Target, a GAF domain-containing protein: MTQENFARFDHDLAAAQTPDEAYGAMDKLVRDTVGVNLFTIMTMDLHAMQARRIFTSDEEKYPVTGTKEITKDSWYNHVVTEEKTFVANTLEDIAKVFPDANLVGSMGLGSVVNIPVRENGTLIATVNISDAEHHYTPERVAFCETELSDPAARTIQRAAELQG

Starting binder, a nanobody: QVKLQESGGGLVQPGESLTLSCAVSVRDFDTANLGWYRQAPGKQREMVASINAFGSTFYLDSVKGRFTVSRDNTKNTVKLQMNSLKPEDTAIYYCNAFSVRGGKAYDYWGQGTQVTVSS

The site centred on a target loop, Phe98 to Asp100, and the helical residues on either side, from Leu91 to Leu103. The binder's CDR1 and CDR2 lay along that loop, forming hydrogen bonds with its backbone. CDR3 covered target Leu91, Glu92 and Ala101, and three binder residues, Tyr37, Asn96 and Asp107, formed hydrogen bonds with target Asn102. The framework also reached target Thr65 to Lys68.

Numbering runs sequentially along each chain and follows no antibody scheme. All structures and effects on binding here are computed estimates, not measurements.

## Mutant 1: Asp107→Asn

Asp107→Asn in CDR3 was predicted to improve binding greatly. Both side chains formed a hydrogen bond with target Asn102, and binder Lys64 lost its packing against target Thr67, so the contacts did not explain the gain. A neutral amide may have been easier to bury than a carboxylate near the target's acidic residues. This mutant became the running best.

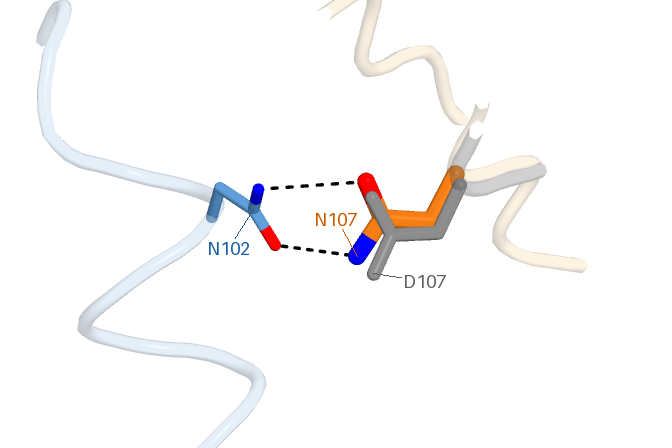
Asp107→Asn beside target Asn102, with the old side chain gray, the new one orange and target residues blue. Throughout, dashed lines are the polar contacts of just the one model drawn; the text counts only contacts that most of the models share.

## Mutant 2: Phe58→Gln

Introduced into the running best, Phe58→Gln in CDR2 severely impaired predicted binding. The ring had rested on target Pro99 and Asp100, whereas glutamine kept only Asp100. Binder Met47 also lost Asp100, although binder Asn33 gained a hydrogen bond to the backbone of target Ala95. Aromatic rings stack well on proline, and that pairing was probably the main loss.

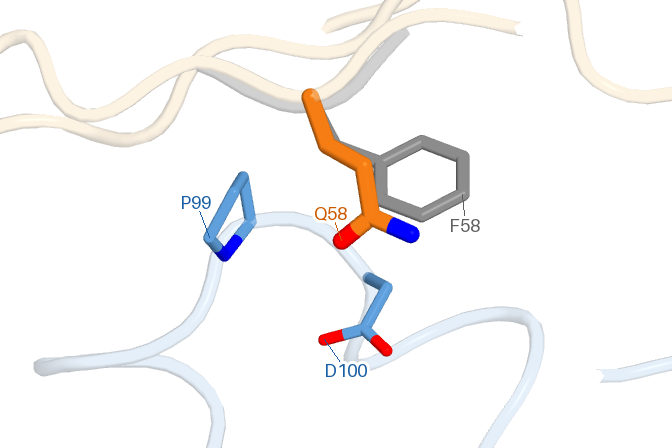
Phe58→Gln with target Pro99 and Asp100.

## Mutant 3: Gly102→Arg

With Gly102→Arg in CDR3, predicted binding held roughly steady. Glycine had only grazed target Glu92, and arginine came no further into contact despite its complementary charge. The replacement was not kept.

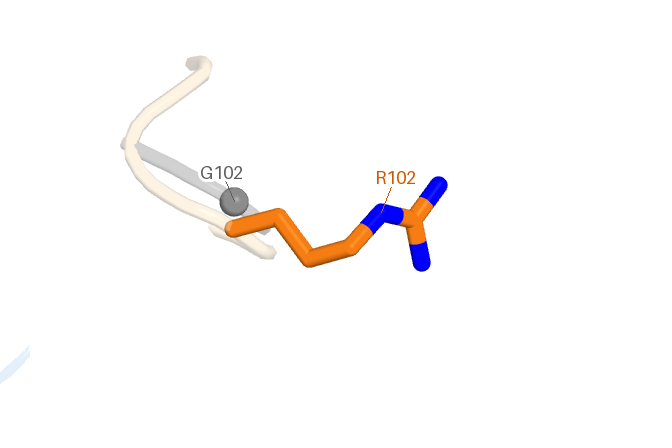
Gly102→Arg, with no target residue near enough to be drawn.

## Mutant 4: Phe98→Gln

Incorporating Phe98→Gln in CDR3 was expected to reduce affinity sharply. The binder's ring had lain against target Leu91, Ala101 and Asn102, and without it the complex could not be modelled reliably. A flexible amide was presumably a poor cover for this largely nonpolar patch.

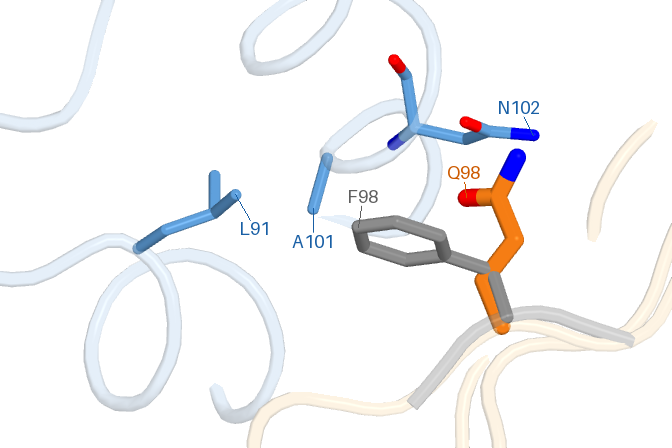
Phe98→Gln overlaid on the earlier pose, with target Leu91, Ala101 and Asn102.

## Mutant 5: Phe54→Tyr

Phe54→Tyr in CDR2 would probably have left binding about the same. Either ring lay against target Lys96, so the added hydroxyl seemed to matter little. Binder Lys64 regained its packing on target Thr67, but the running best stayed unchanged.

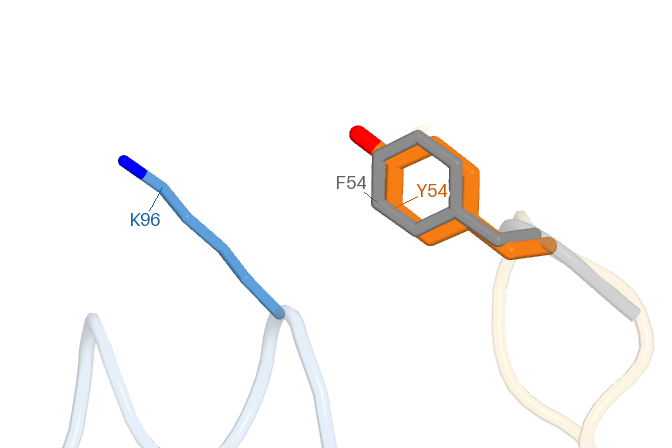
Phe54→Tyr beside target Lys96.

## Mutant 6: Phe58→Ala and Asn107→Asp

Introduced together, Phe58→Ala and Asn107→Asp badly impaired predicted binding, and no dependable binding mode emerged. Alanine removed the ring that had covered target Pro99 and Asp100, while aspartate restored the less favored partner for target Asn102. The starting design had held a pose with that aspartate, which suggested that losing the ring contributed.

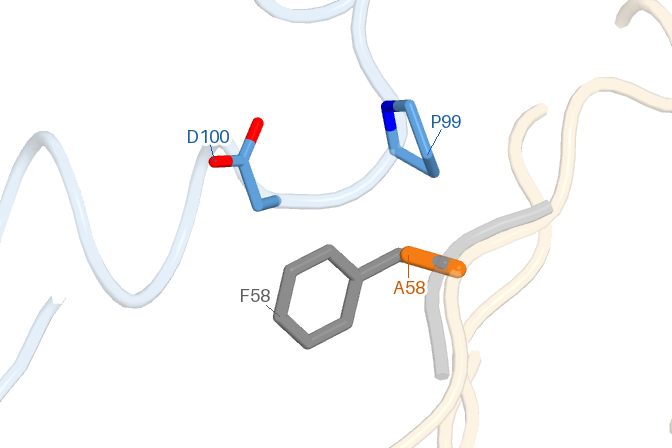
Phe58→Ala with target Pro99 and Asp100.

## Mutant 7: Phe98→Ser

With Phe98→Ser, predicted binding weakened greatly, and the binder's placement became uncertain. Serine was probably too small and polar to span target Leu91, Ala101 and Asn102 as the ring had.

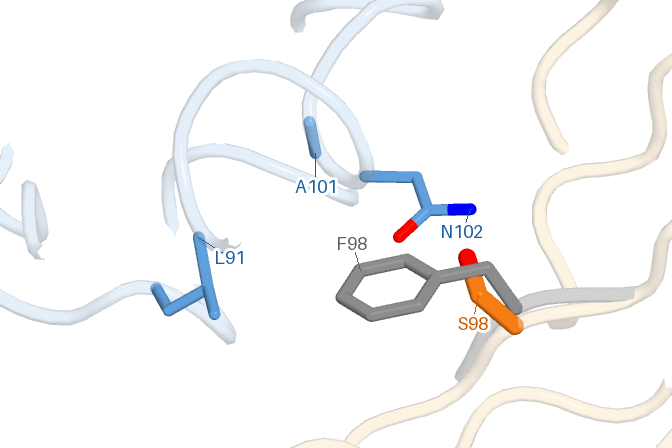
Phe98→Ser overlaid on the earlier pose, with target Leu91, Ala101 and Asn102.

## Mutant 8: Phe54→Leu and Asn107→Arg

Incorporating Phe54→Leu and Asn107→Arg was expected to cut affinity steeply. The first took away the ring on target Lys96, and the second put a long, charged side chain where a compact amide had bonded to target Asn102. No reliable pose was found, and the two effects could not be separated.

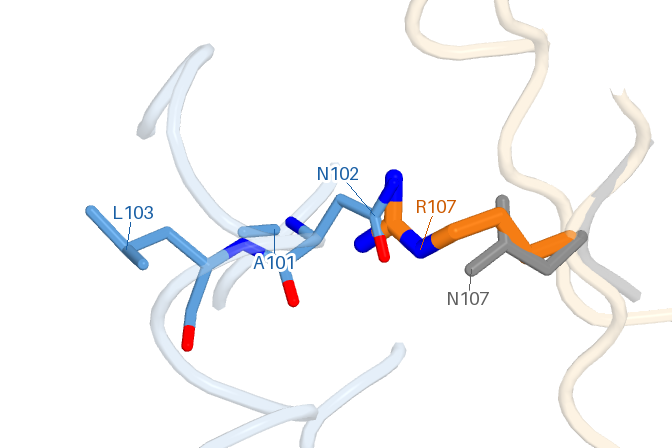
Asn107→Arg overlaid on the earlier pose, with target Ala101, Asn102 and Leu103.

## Mutant 9: Asn52→Trp

Asn52→Trp in CDR2 would probably have compromised binding severely. Asparagine had formed a hydrogen bond with the backbone of target Val97 while touching Pro99. The mutant had no trustworthy pose, plausibly because an indole could not reproduce that close polar fit.

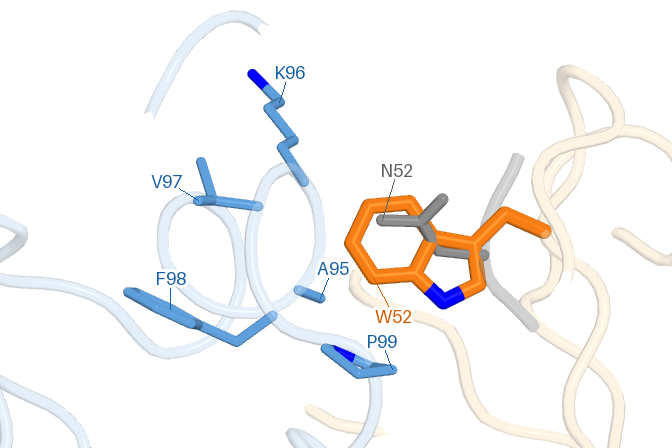
Asn52→Trp with target Ala95 to Pro99.

## Mutant 10: Asn33→Met

When introduced into CDR1, Asn33→Met strongly impaired predicted binding and left the pose unresolved. It removed a hydrogen bond to the backbone of target Phe98. Whether that loss or methionine's long, flexible shape mattered more could not be told from this mutant.

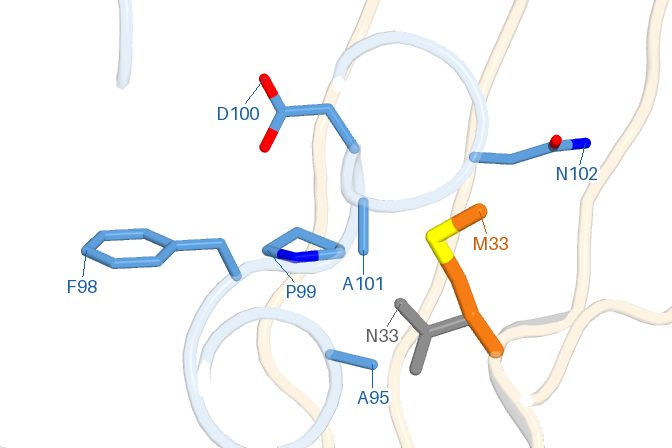
Asn33→Met overlaid on the earlier pose, with target Ala95 and Phe98 to Asn102.

## Mutant 11: Thr57→Asp and Phe98→Met

With Thr57→Asp and Phe98→Met, predicted binding fell steeply, and the model settled on no convincing complex. Binder Thr57 in CDR2 had only brushed target Pro99, whereas binder Phe98 had covered target Leu91, Ala101 and Asn102. Losing the ring was the likelier cause, though the added charge could not be ruled out.

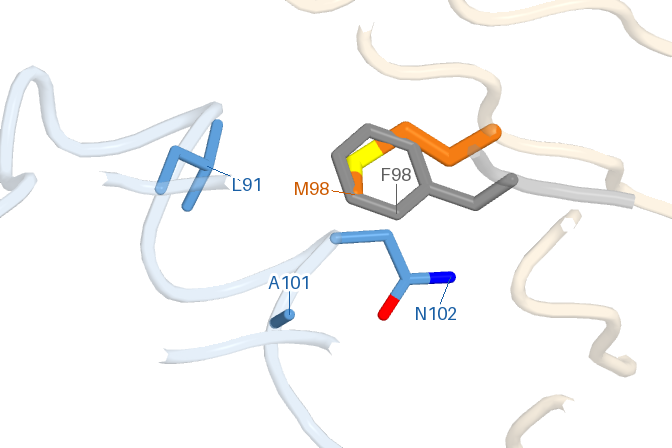
Phe98→Met with target Leu91, Ala101 and Asn102.

## Mutant 12: Ser56→Trp

Incorporating Ser56→Trp in CDR2 was expected to reduce affinity. Serine had touched only target Pro99, while tryptophan also reached Asp73 and Val97, and binder Phe58 picked up target Tyr62 and Leu103. However, binder Phe54 left target Lys96, and binder Asp61 left target Thr65. The bulk apparently shifted the binder, trading established contacts for less useful ones.

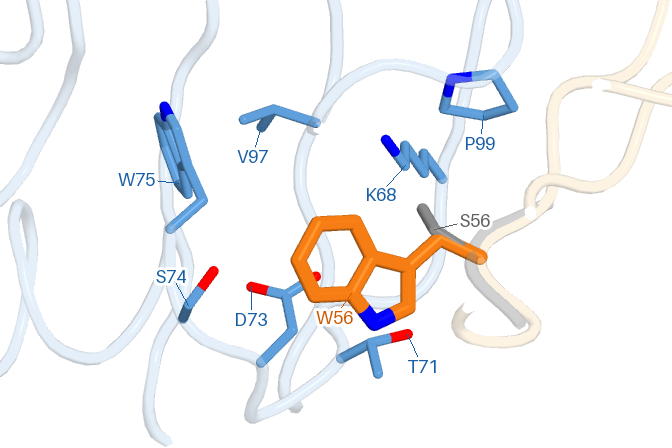
Ser56→Trp amid target residues including Asp73, Val97 and Pro99.

## Mutant 13: Asn52→Asp and Phe98→Trp

Asn52→Asp with Phe98→Trp would probably have damaged binding badly, and no firm pose was obtained. Aspartate lacked the amide donor that had presumably served the backbone of target Val97, and tryptophan may have crowded target Leu91, Ala101 and Asn102. Either could have been responsible.

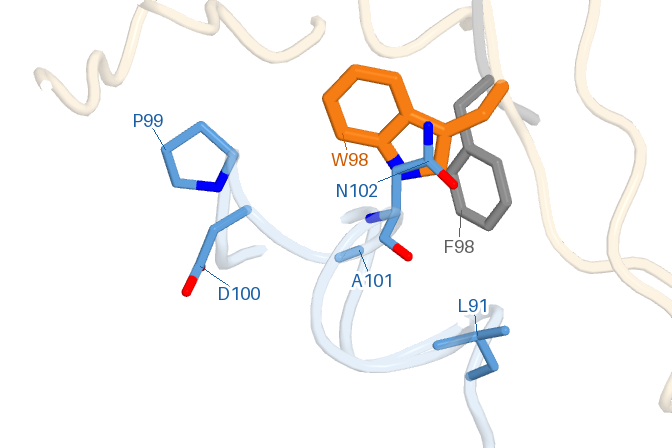
Phe98→Trp overlaid on the earlier pose, with target Leu91 and Pro99 to Asn102.

## Mutant 14: Val100→Trp

When introduced into CDR3, Val100→Trp greatly impaired predicted binding. Valine had sat against target Leu91 and Glu92. Tryptophan kept Glu92 and reached Ala95 but lost Leu91, suggesting that the indole was too large to settle onto that hydrophobic side chain.

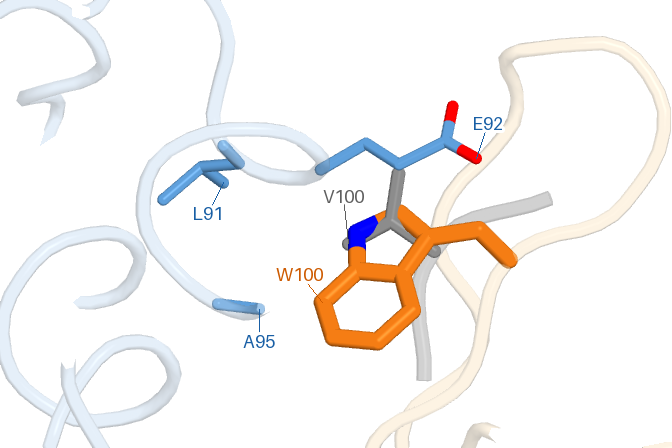
Val100→Trp with target Leu91, Glu92 and Ala95.

## Mutant 15: Phe58→Lys

With Phe58→Lys, predicted binding weakened sharply, and the binder could not be placed with confidence. A positive charge near target Asp100 apparently could not substitute for a flat ring over Pro99.

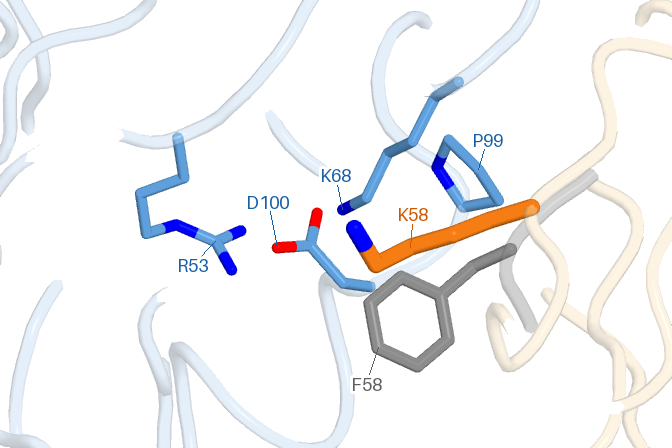
Phe58→Lys with target Arg53, Lys68, Pro99 and Asp100.

## Mutant 16: Asn33→Ile and Val100→Phe

Incorporating Asn33→Ile and Val100→Phe was expected to boost affinity. Isoleucine gave up the hydrogen bond to the backbone of target Phe98 and packed against Ala95 and Pro99 instead. Phenylalanine reached target Ala95 while keeping Glu92 and, unlike tryptophan, Leu91.

Together they probably formed a better nonpolar cover around Ala95, though neither could be credited alone. The lost hydrogen bond was evidently dispensable here, hinting that methionine's difficulty had been one of shape. This mutant became the running best.

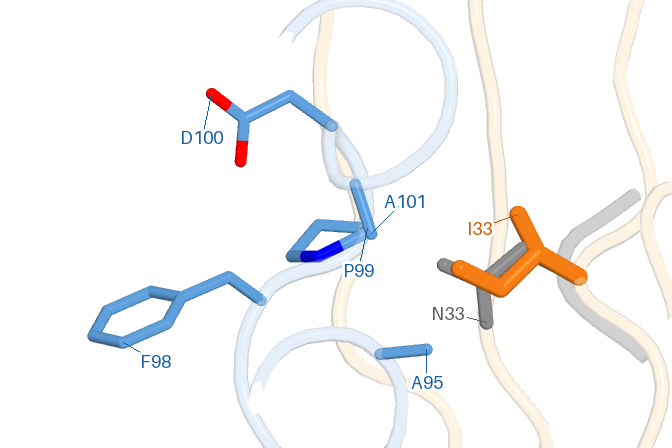
Asn33→Ile with target Ala95 and Phe98 to Ala101.

## Mutant 17: Phe58→Leu and Phe100→Ile

Phe58→Leu with Phe100→Ile would probably have compromised binding heavily. Leucine still touched target Pro99 and Asp100, while the new isoleucine kept Leu91 and Glu92 but fell short of Ala95. Binder Ile33 gained target Ala101, and binder Met47 lost target Leu103. Branched side chains may have covered these surfaces less fully than rings, but their separate shares were unknown.

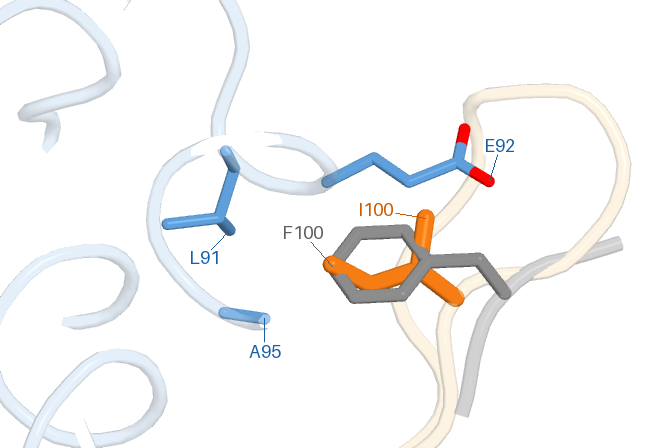
Phe100→Ile with target Leu91, Glu92 and Ala95.

## Mutant 18: Ile33→Pro and Asn52→Asp

Introduced together, Ile33→Pro and Asn52→Asp severely impaired predicted binding and yielded no reliable complex. Proline replaced the side chain lying on target Ala95 and Pro99 and may have distorted CDR1. Aspartate again removed the amide facing the backbone of target Val97. Neither was tested alone.

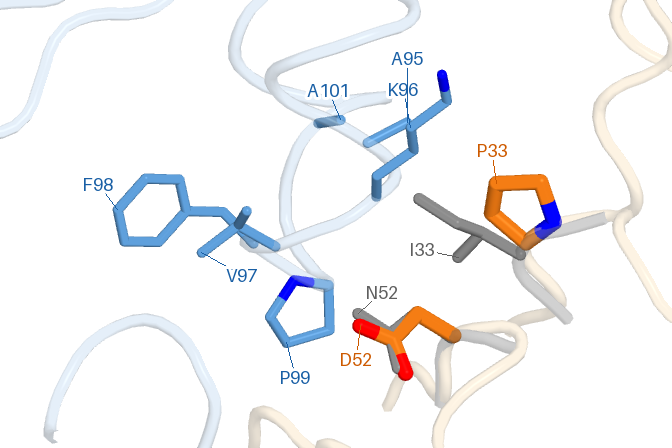
Ile33→Pro and Asn52→Asp overlaid on the earlier pose, with target Ala95 to Pro99 and Ala101.

## The final design

Mutant 16 was the best overall, carrying Asn33→Ile, Val100→Phe and Asp107→Asn. Its interface was modelled with confidence, and it was predicted to bind far better than the starting design.

Final sequence: QVKLQESGGGLVQPGESLTLSCAVSVRDFDTAILGWYRQAPGKQREMVASINAFGSTFYLDSVKGRFTVSRDNTKNTVKLQMNSLKPEDTAIYYCNAFSFRGGKAYNYWGQGTQVTVSS

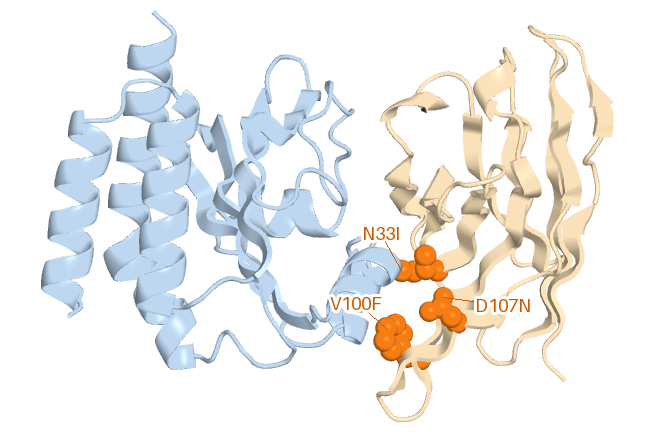
The final complex, with the target pale blue, the binder pale orange and the side chains that differ from the start as orange spheres.

## What the target wants from a binder

The predictions favored phenylalanine at binder position 58, over target Pro99 and Asp100, and at binder position 98, over target Leu91, Ala101 and Asn102. Every mutant lacking either ring fared far worse. They also favored binder Ile33 and Phe100 as a pair, meeting at target Ala95 while holding Pro99 and Leu91.

At the polar contacts, they favored compact, neutral amides: binder Asn52 against the backbone of target Val97, and binder Asn107 against target Asn102. Binder Tyr37, Ser50 and Asn96 also supplied hydrogen bonds but were never varied. Binder position 54 accepted either phenylalanine or tyrosine on target Lys96, and arginine at binder position 102 made little difference.

The predictions argued against tryptophan at binder positions 52, 56 and 100, methionine at 33, and charge at 58 or 107. Extra contacts were no advantage when they came at the expense of the existing fit.